The starting design is a helical minibinder of 66 residues, set against the molybdopterin synthase sulfur carrier subunit of a Verrucomicrobiota bacterium. The structures and effects described here come from computational prediction, not measurement, and real binding may differ.

Target sequence: MKSYKHNLANPLTSILSPSEAERRTNTNTMRIRVQFHAQLRDLVGMRELDVDIAEGATVHDLLEKIYAQQPALRPHNKSILIGVGVEFVDRNYKLKPGEEIAIMPPVQGG

Starting design: EEEALRAIIPVIYRYFGADPEELEDPKTRILYIKRFKRSGISKERLAAAIGDPEDVDRVLKYLRAV

The predicted pose of the binder on its target:
């Protein structure tokens, strides 16, 4: 009856630190509502999509998440317009929590 | 101004193919108008699509402000 189990594996080595566990639980995300417009609605088969994304993410990061779910949209990456409120923004725009993002095709014309 | 919007909305349908429900949101209307400004459509083509000279003048003033 000489089992030595009082040292290593008990409390310290089997437990992640609280900070690392909290990082894994994704405490810094925000929800972005994406609205598809014009012919892009038919292309992706939906009018809107809610995306959970890290706080501090940019439009570029948002688009990459969308393309993972909607691959048909990726070939249009260079041409689509991204609207926030009443303004078009570039891919470097830093998203804010609760924002609604409009995705539109460009006007094709002369 | 509401009269300028009334004049430009039929043009938005004709050139952009937007569903009417997309244009119910004021913010969405402004984005479609700004997209339209970026398209490089000439004032002459816009005037022809609108028709009424007073409506053309209202729309052009509105587009300059937006």
């Amino acid at each position: 009856m000489k089992s030595y189990k009082h040292n290593l594996a008990n409390p310290l080595t089997s437990i992640l630190s609280p900070s690392e566990a909290e990082r894994r639980t994704n405490t810094n995300t925000m929800r972005i509502r994406v609205q598809f417009h014009a012919q892009l609605r038919d292309l992706v088969g939906m009018r809107e999509l809610d995306v959970d994304i890290a706080e501090g993410a940019t439009v570029h990061d948002l688009l990459e998440k969308i393309y993972a779910q909607q691959p048909a949209l990726r070939p249009h990456n260079k041409s689509i317009l991204i609207g926030v409120g009443v303004e078009f923004v570039d891919r470097n725009y830093k998203l804010k929590p609760g924002e609604e993002i409009a995705i539109m095709p460009p006007v094709q014309g002369g | 101004e509401e009269e300028a919007l009334r004049a430009i909305i039929p043009v938005i349908y004709r050139y952009f193919g937007a569903d009417p429900e997309e244009l119910e949101d004021p913010k969405t209307r402004i984005l479609y108008i700004k997209r339209f400004k970026r398209s490089g459509i000439s004032k002459e083509r816009l005037a022809a699509a609108i028709g009424d000279p007073e409506d053309v003048d209202r729309v052009l003033k509105y587009l300059r402000a937006v």

The binder's third helix lies across the target's strands and neighbouring loops. From it, L31 rests on target G83, V86, E87, F88 and M104, K34 pairs with target E87, and R35 reaches toward the target's C-terminal tail. To one side, binder D19, E21 and E22 form salt bridges with target R41. Each variant is built on, and compared with, the best design so far, called the incumbent.

With E22V+L31A, predicted affinity falls steeply, and the binder cannot be placed reliably. Valine lacks the carboxylate that E22 offers to target H37 and R41, while alanine is too short to cover the largely nonpolar patch beneath L31. The pair does not reveal which loss matters more.

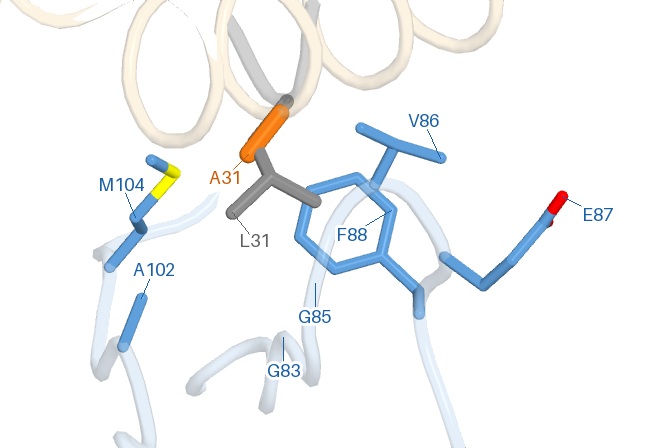
L31A, with the variant laid onto the earlier pose near target V86, F88 and M104; the old side chain is gray, the new one orange and the target's residues blue. These views use one predicted model apiece and draw its polar contacts as dashes; the discussion ignores those that don't recur across predictions.

E21K+K34E is far inferior by the score and has no dependable pose. Binder E21 normally pairs with target R41 and R47, and binder K34 with target E87. Both reversals would bring like charges together, so either could be responsible.

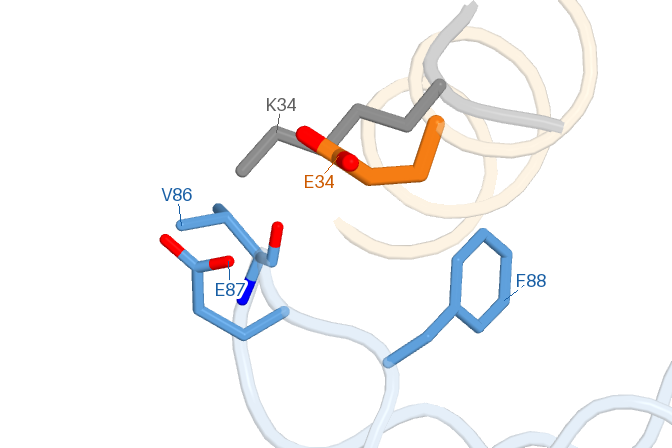
K34E, superimposed on the earlier pose, with target V86, E87 and F88.

L31W+R38Y is predicted to be very harmful, and the binding arrangement becomes uncertain. Both original side chains touch target F88. Tryptophan may be too bulky for the leucine's place, although the tyrosine's share cannot be separated out.

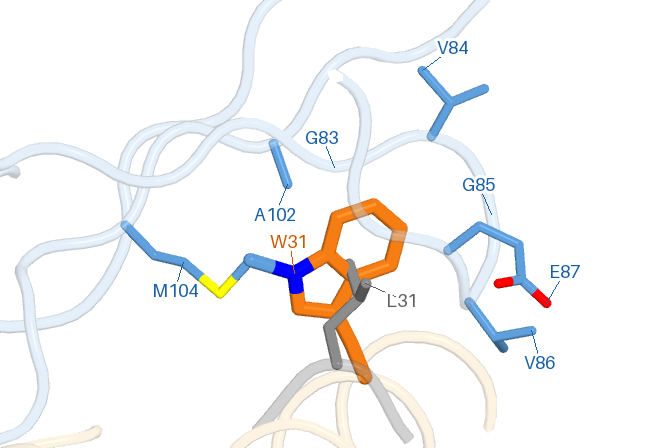
L31W with target G83, V86 and M104.

E22A leaves predicted affinity about level, and the incumbent stays. Alanine only grazes target H37, giving up the salt bridge to R41 and the hydrogen bonds to H37 and the A38 backbone. Binder Y32 switches its own hydrogen bond from A38 to H37, which may compensate. The glutamate thus appears dispensable, casting suspicion on L31A in the earlier pair, though valine and alanine need not behave alike.

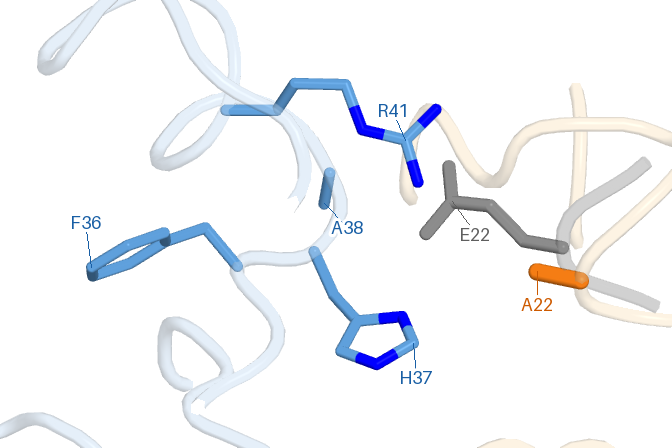
E22A with target H37, A38 and R41.

For K34L, predicted affinity decreases and the pose is in doubt. Lysine both pairs with target E87 and donates a hydrogen bond to the V86 backbone. Leucine can do neither, which suggests that this site needs a charged or polar tip.

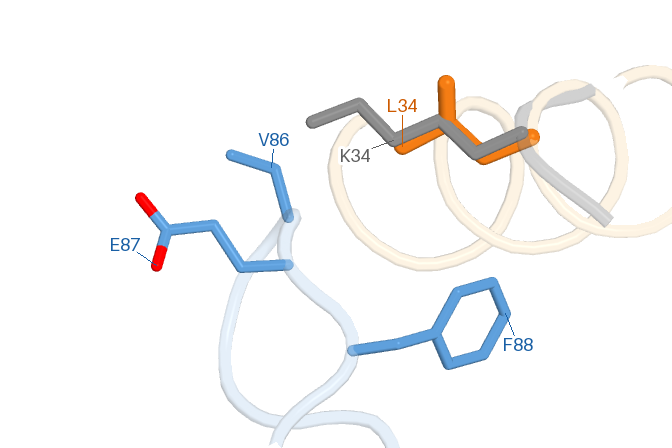
K34L with target V86, E87 and F88.

I30L+L31M proves far inferior by the score, with no trustworthy placement. In the incumbent, both positions lean on target V86. The replacements stay hydrophobic, so the result points to shape or flexibility, without showing which position is sensitive.

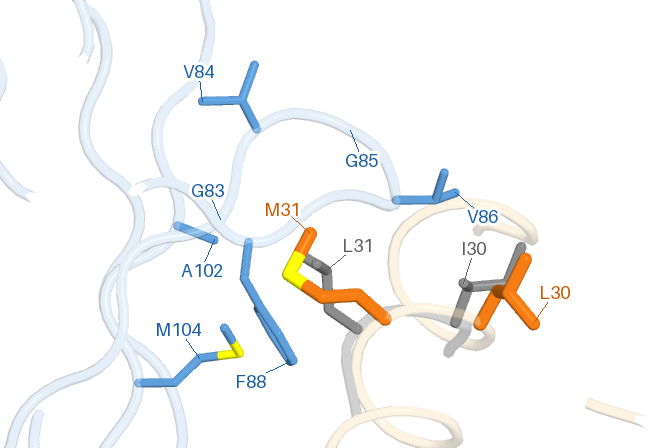
I30L+L31M with target V86, F88 and M104.

Predicted affinity drops sharply with E22K, and no clear pose emerges. Since alanine is tolerated here, losing the acid is an unlikely explanation. More plausibly, the long, positive lysine is unwelcome beside target R41 and H37.

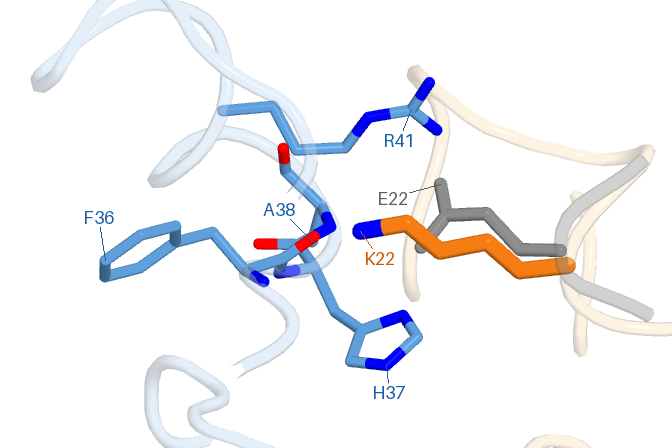
E22K, laid onto the earlier pose, with target H37, A38 and R41.

E22D+K34A is predicted to be harmful and leaves the binder's position unsettled. Aspartate keeps the charge facing target R41 but has less reach, while alanine removes the groups that bind target E87 and V86. The result with K34L makes position 34 the likelier cause, though this pair cannot prove it.

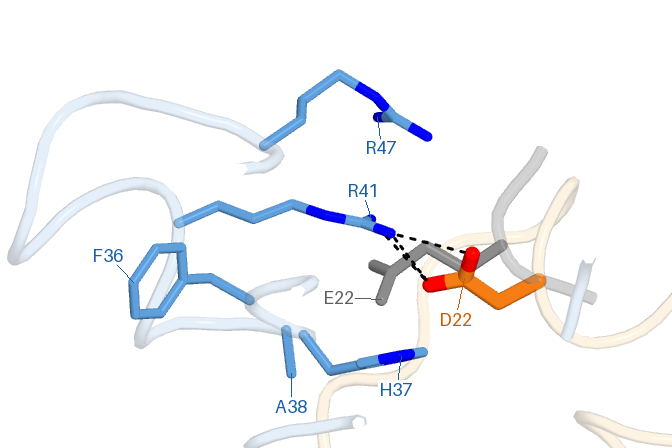
E22D with target H37, R41 and R47.

With R35N, predicted affinity rises, and the variant becomes the incumbent. Asparagine keeps the arginine's contacts with target L81, F88 and V107 and its hydrogen bond to the P105 backbone. It loses packing against M104 and P105, but touches P106 and adds a hydrogen bond to the V107 backbone. Binder F16 also gains contact with target A38, P105 and P106. A compact amide probably suits the tail's exposed backbone and lets neighbouring residues settle closer.

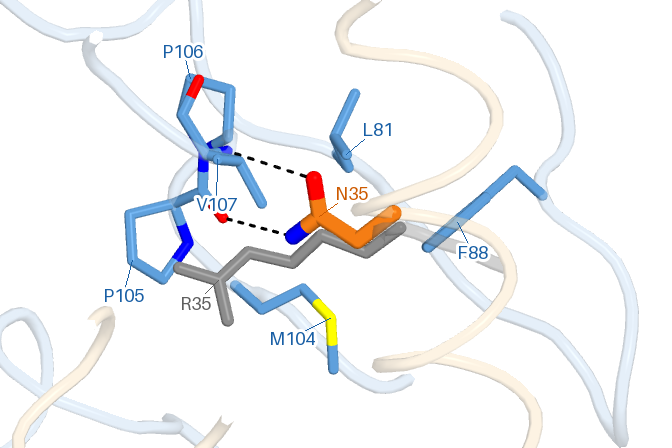
R35N with target L81, F88, P105, P106 and V107.

D19E+F36L is far superior by the score, and both replacements join R35N in the incumbent. Glutamate keeps the salt bridges that D19 by now makes with target R41 and R47, despite coming near the like-charged D42. Leucine only brushes target V107, against which phenylalanine rested. Binder Y15 and R45 gain hydrogen bonds to the backbone of target Q108, and binder T28 meets target H37. In exchange, N35 loses its P106 contact and V107 hydrogen bond, and F16 leaves A38. The tail seems to find a better seat, but neither replacement can be credited alone.

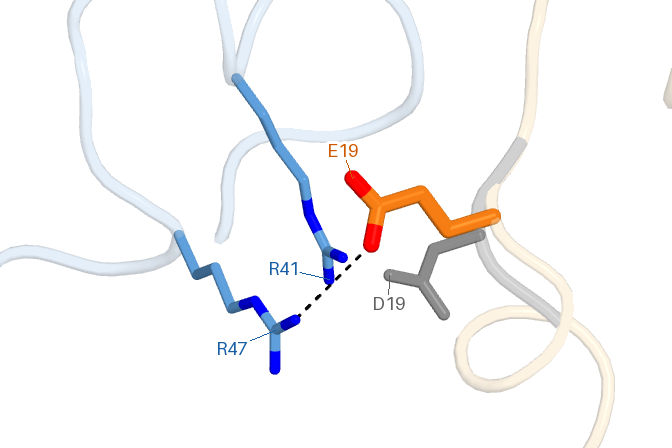
D19E with target R41 and R47.

E21D+N35H brings a large decrease in predicted affinity. Aspartate still pairs with target R41, and histidine keeps the asparagine's contacts with target L81, F88 and P105 while adding P106. Elsewhere, binder Y32 loses its hydrogen bond to target A38, and binder K34 leaves target F88. The larger ring may shift the helix, but these modest changes do not account for so large a drop.

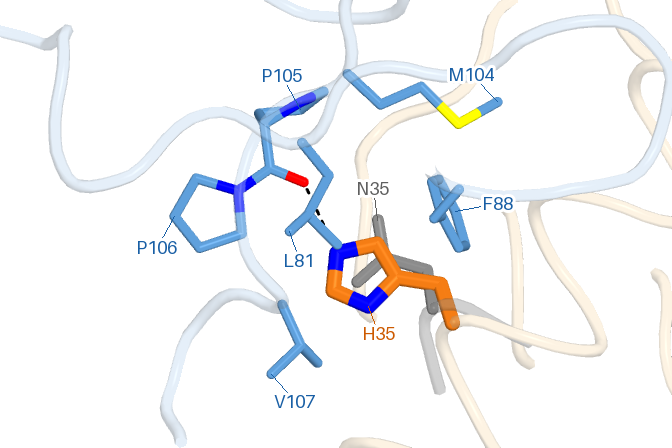
N35H with target L81, F88, P105 and P106.

A18S is inferior by the score. The alanine, in a binder loop, lightly touches target A38, whereas serine makes no consistent contact, and binder T28 comes away from target H37. The hydroxyl may disturb the loop, though the contacts offer little explanation.

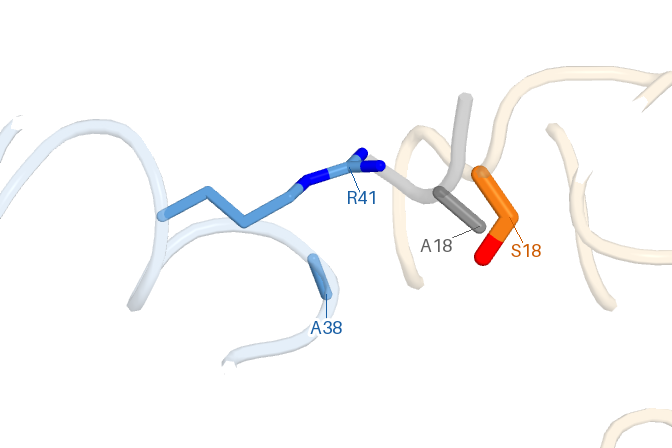
A18S with target A38 and R41.

I30L is predicted to be harmless but brings no gain, so it is not kept. Leucine lies against target V86 just as isoleucine does. This tolerance implicates L31M in the earlier pair, with the caveat that the incumbent has since changed.

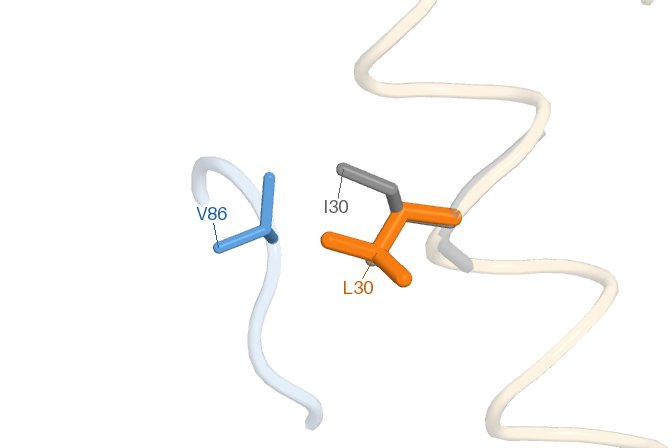
I30L with target V86.

Predicted affinity holds steady with Y32F, and the incumbent keeps its tyrosine. Phenylalanine gives up the hydrogen bond to the backbone of target A38, but packs against that residue and still touches M104. The ring seems to matter more than the hydroxyl.

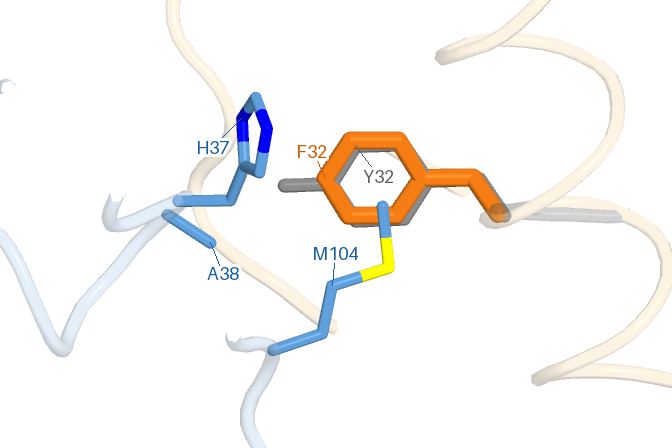
Y32F with target H37, A38 and M104.

K34R is roughly equal by the score and is not carried forward. Arginine reproduces the salt bridge to target E87, the hydrogen bond to the V86 backbone and the packing on F88. Set beside K34L, this suggests that either long, positive side chain will serve.

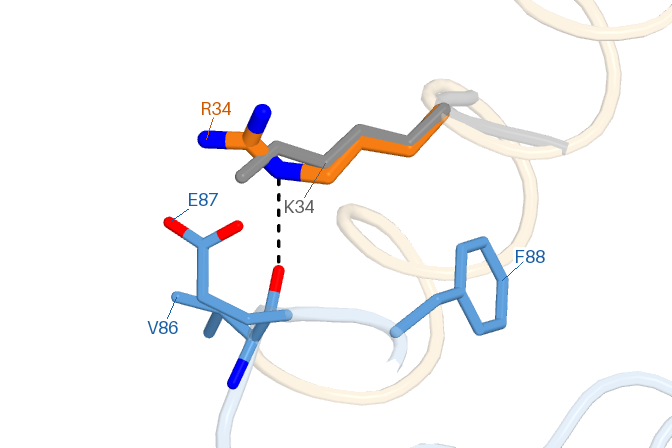
K34R with target V86, E87 and F88.

For L36R, predicted affinity falls a long way. Arginine makes fuller contact with target V107 than leucine does, and binder N35 regains its links to target P106 and V107. However, binder Y15 loses its backbone hydrogen bond with target Q108, F16 leaves P106, and E19 loses R47. A large side chain here may pull the tail from its better seat, a reading that also fits the earlier gain when phenylalanine was removed.

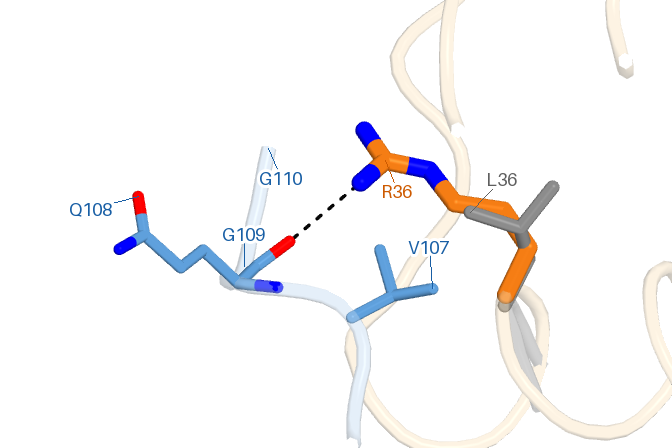
L36R with target V107, Q108, G109 and G110.

L31E is predicted to be severely harmful, and no reliable pose remains. A carboxylate would be buried where leucine meets target V86, F88 and M104, close to the negative E87. Shedding water there without a charged partner is probably costly.

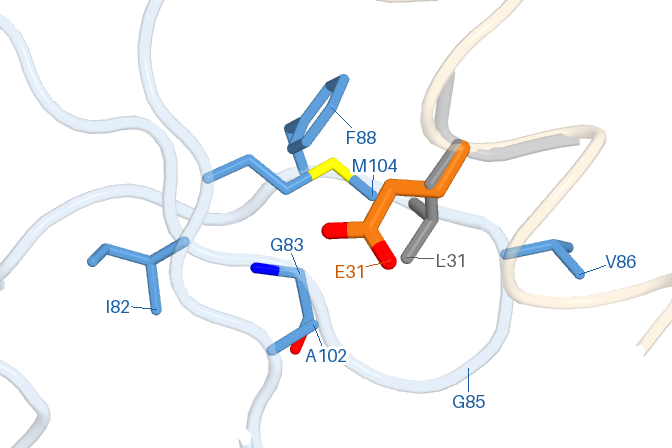
L31E, overlaid on the earlier pose, with target G83, V86, F88 and M104.

The best design overall is D19E+R35N+F36L, which is far superior to the start by the score and has a confidently predicted interface.

Final design: EEEALRAIIPVIYRYFGAEPEELEDPKTRILYIKNLKRSGISKERLAAAIGDPEDVDRVLKYLRAV

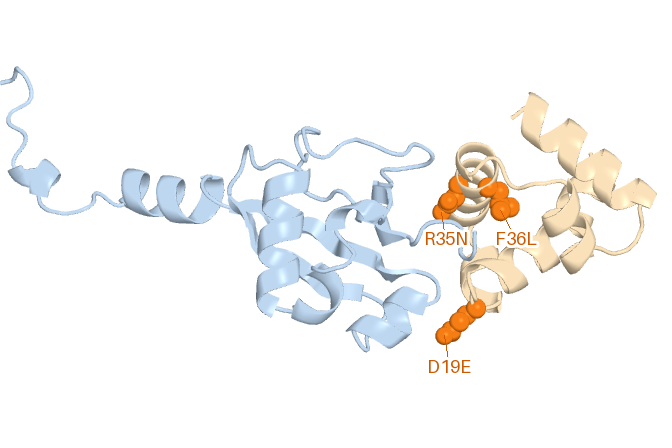
The whole final complex, with the target pale blue, the binder pale orange and the side chains that differ from the start as orange spheres.

The predictions favor a binder anchored by leucine at position 31, on the target patch around V86, F88 and M104. Every variant that alters it fares much worse, although only the glutamate is tested alone. Beside it, they favor lysine or arginine at 34 for target E87 and the V86 backbone. Position 30 accepts isoleucine or leucine, and position 32 tyrosine or phenylalanine.

Along the target's tail, the preferred combination is a compact asparagine at 35, bonded to the P105 backbone, and leucine at 36, with binder F16 against P106 and V107 and binder Y15 and R45 holding the Q108 backbone. Facing target R41 and R47, the best design has glutamates at 19 and 21, and alanine is preferred to serine at 18. The acid at 22 is optional.

The predictions argue against a positive charge at 22 or 36, a negative charge at 31, and loss of the positive charge at 34. They also caution against judging a side chain by its own contacts: E22 gives up most of them at little predicted cost, while R36 adds contact and predicted affinity falls.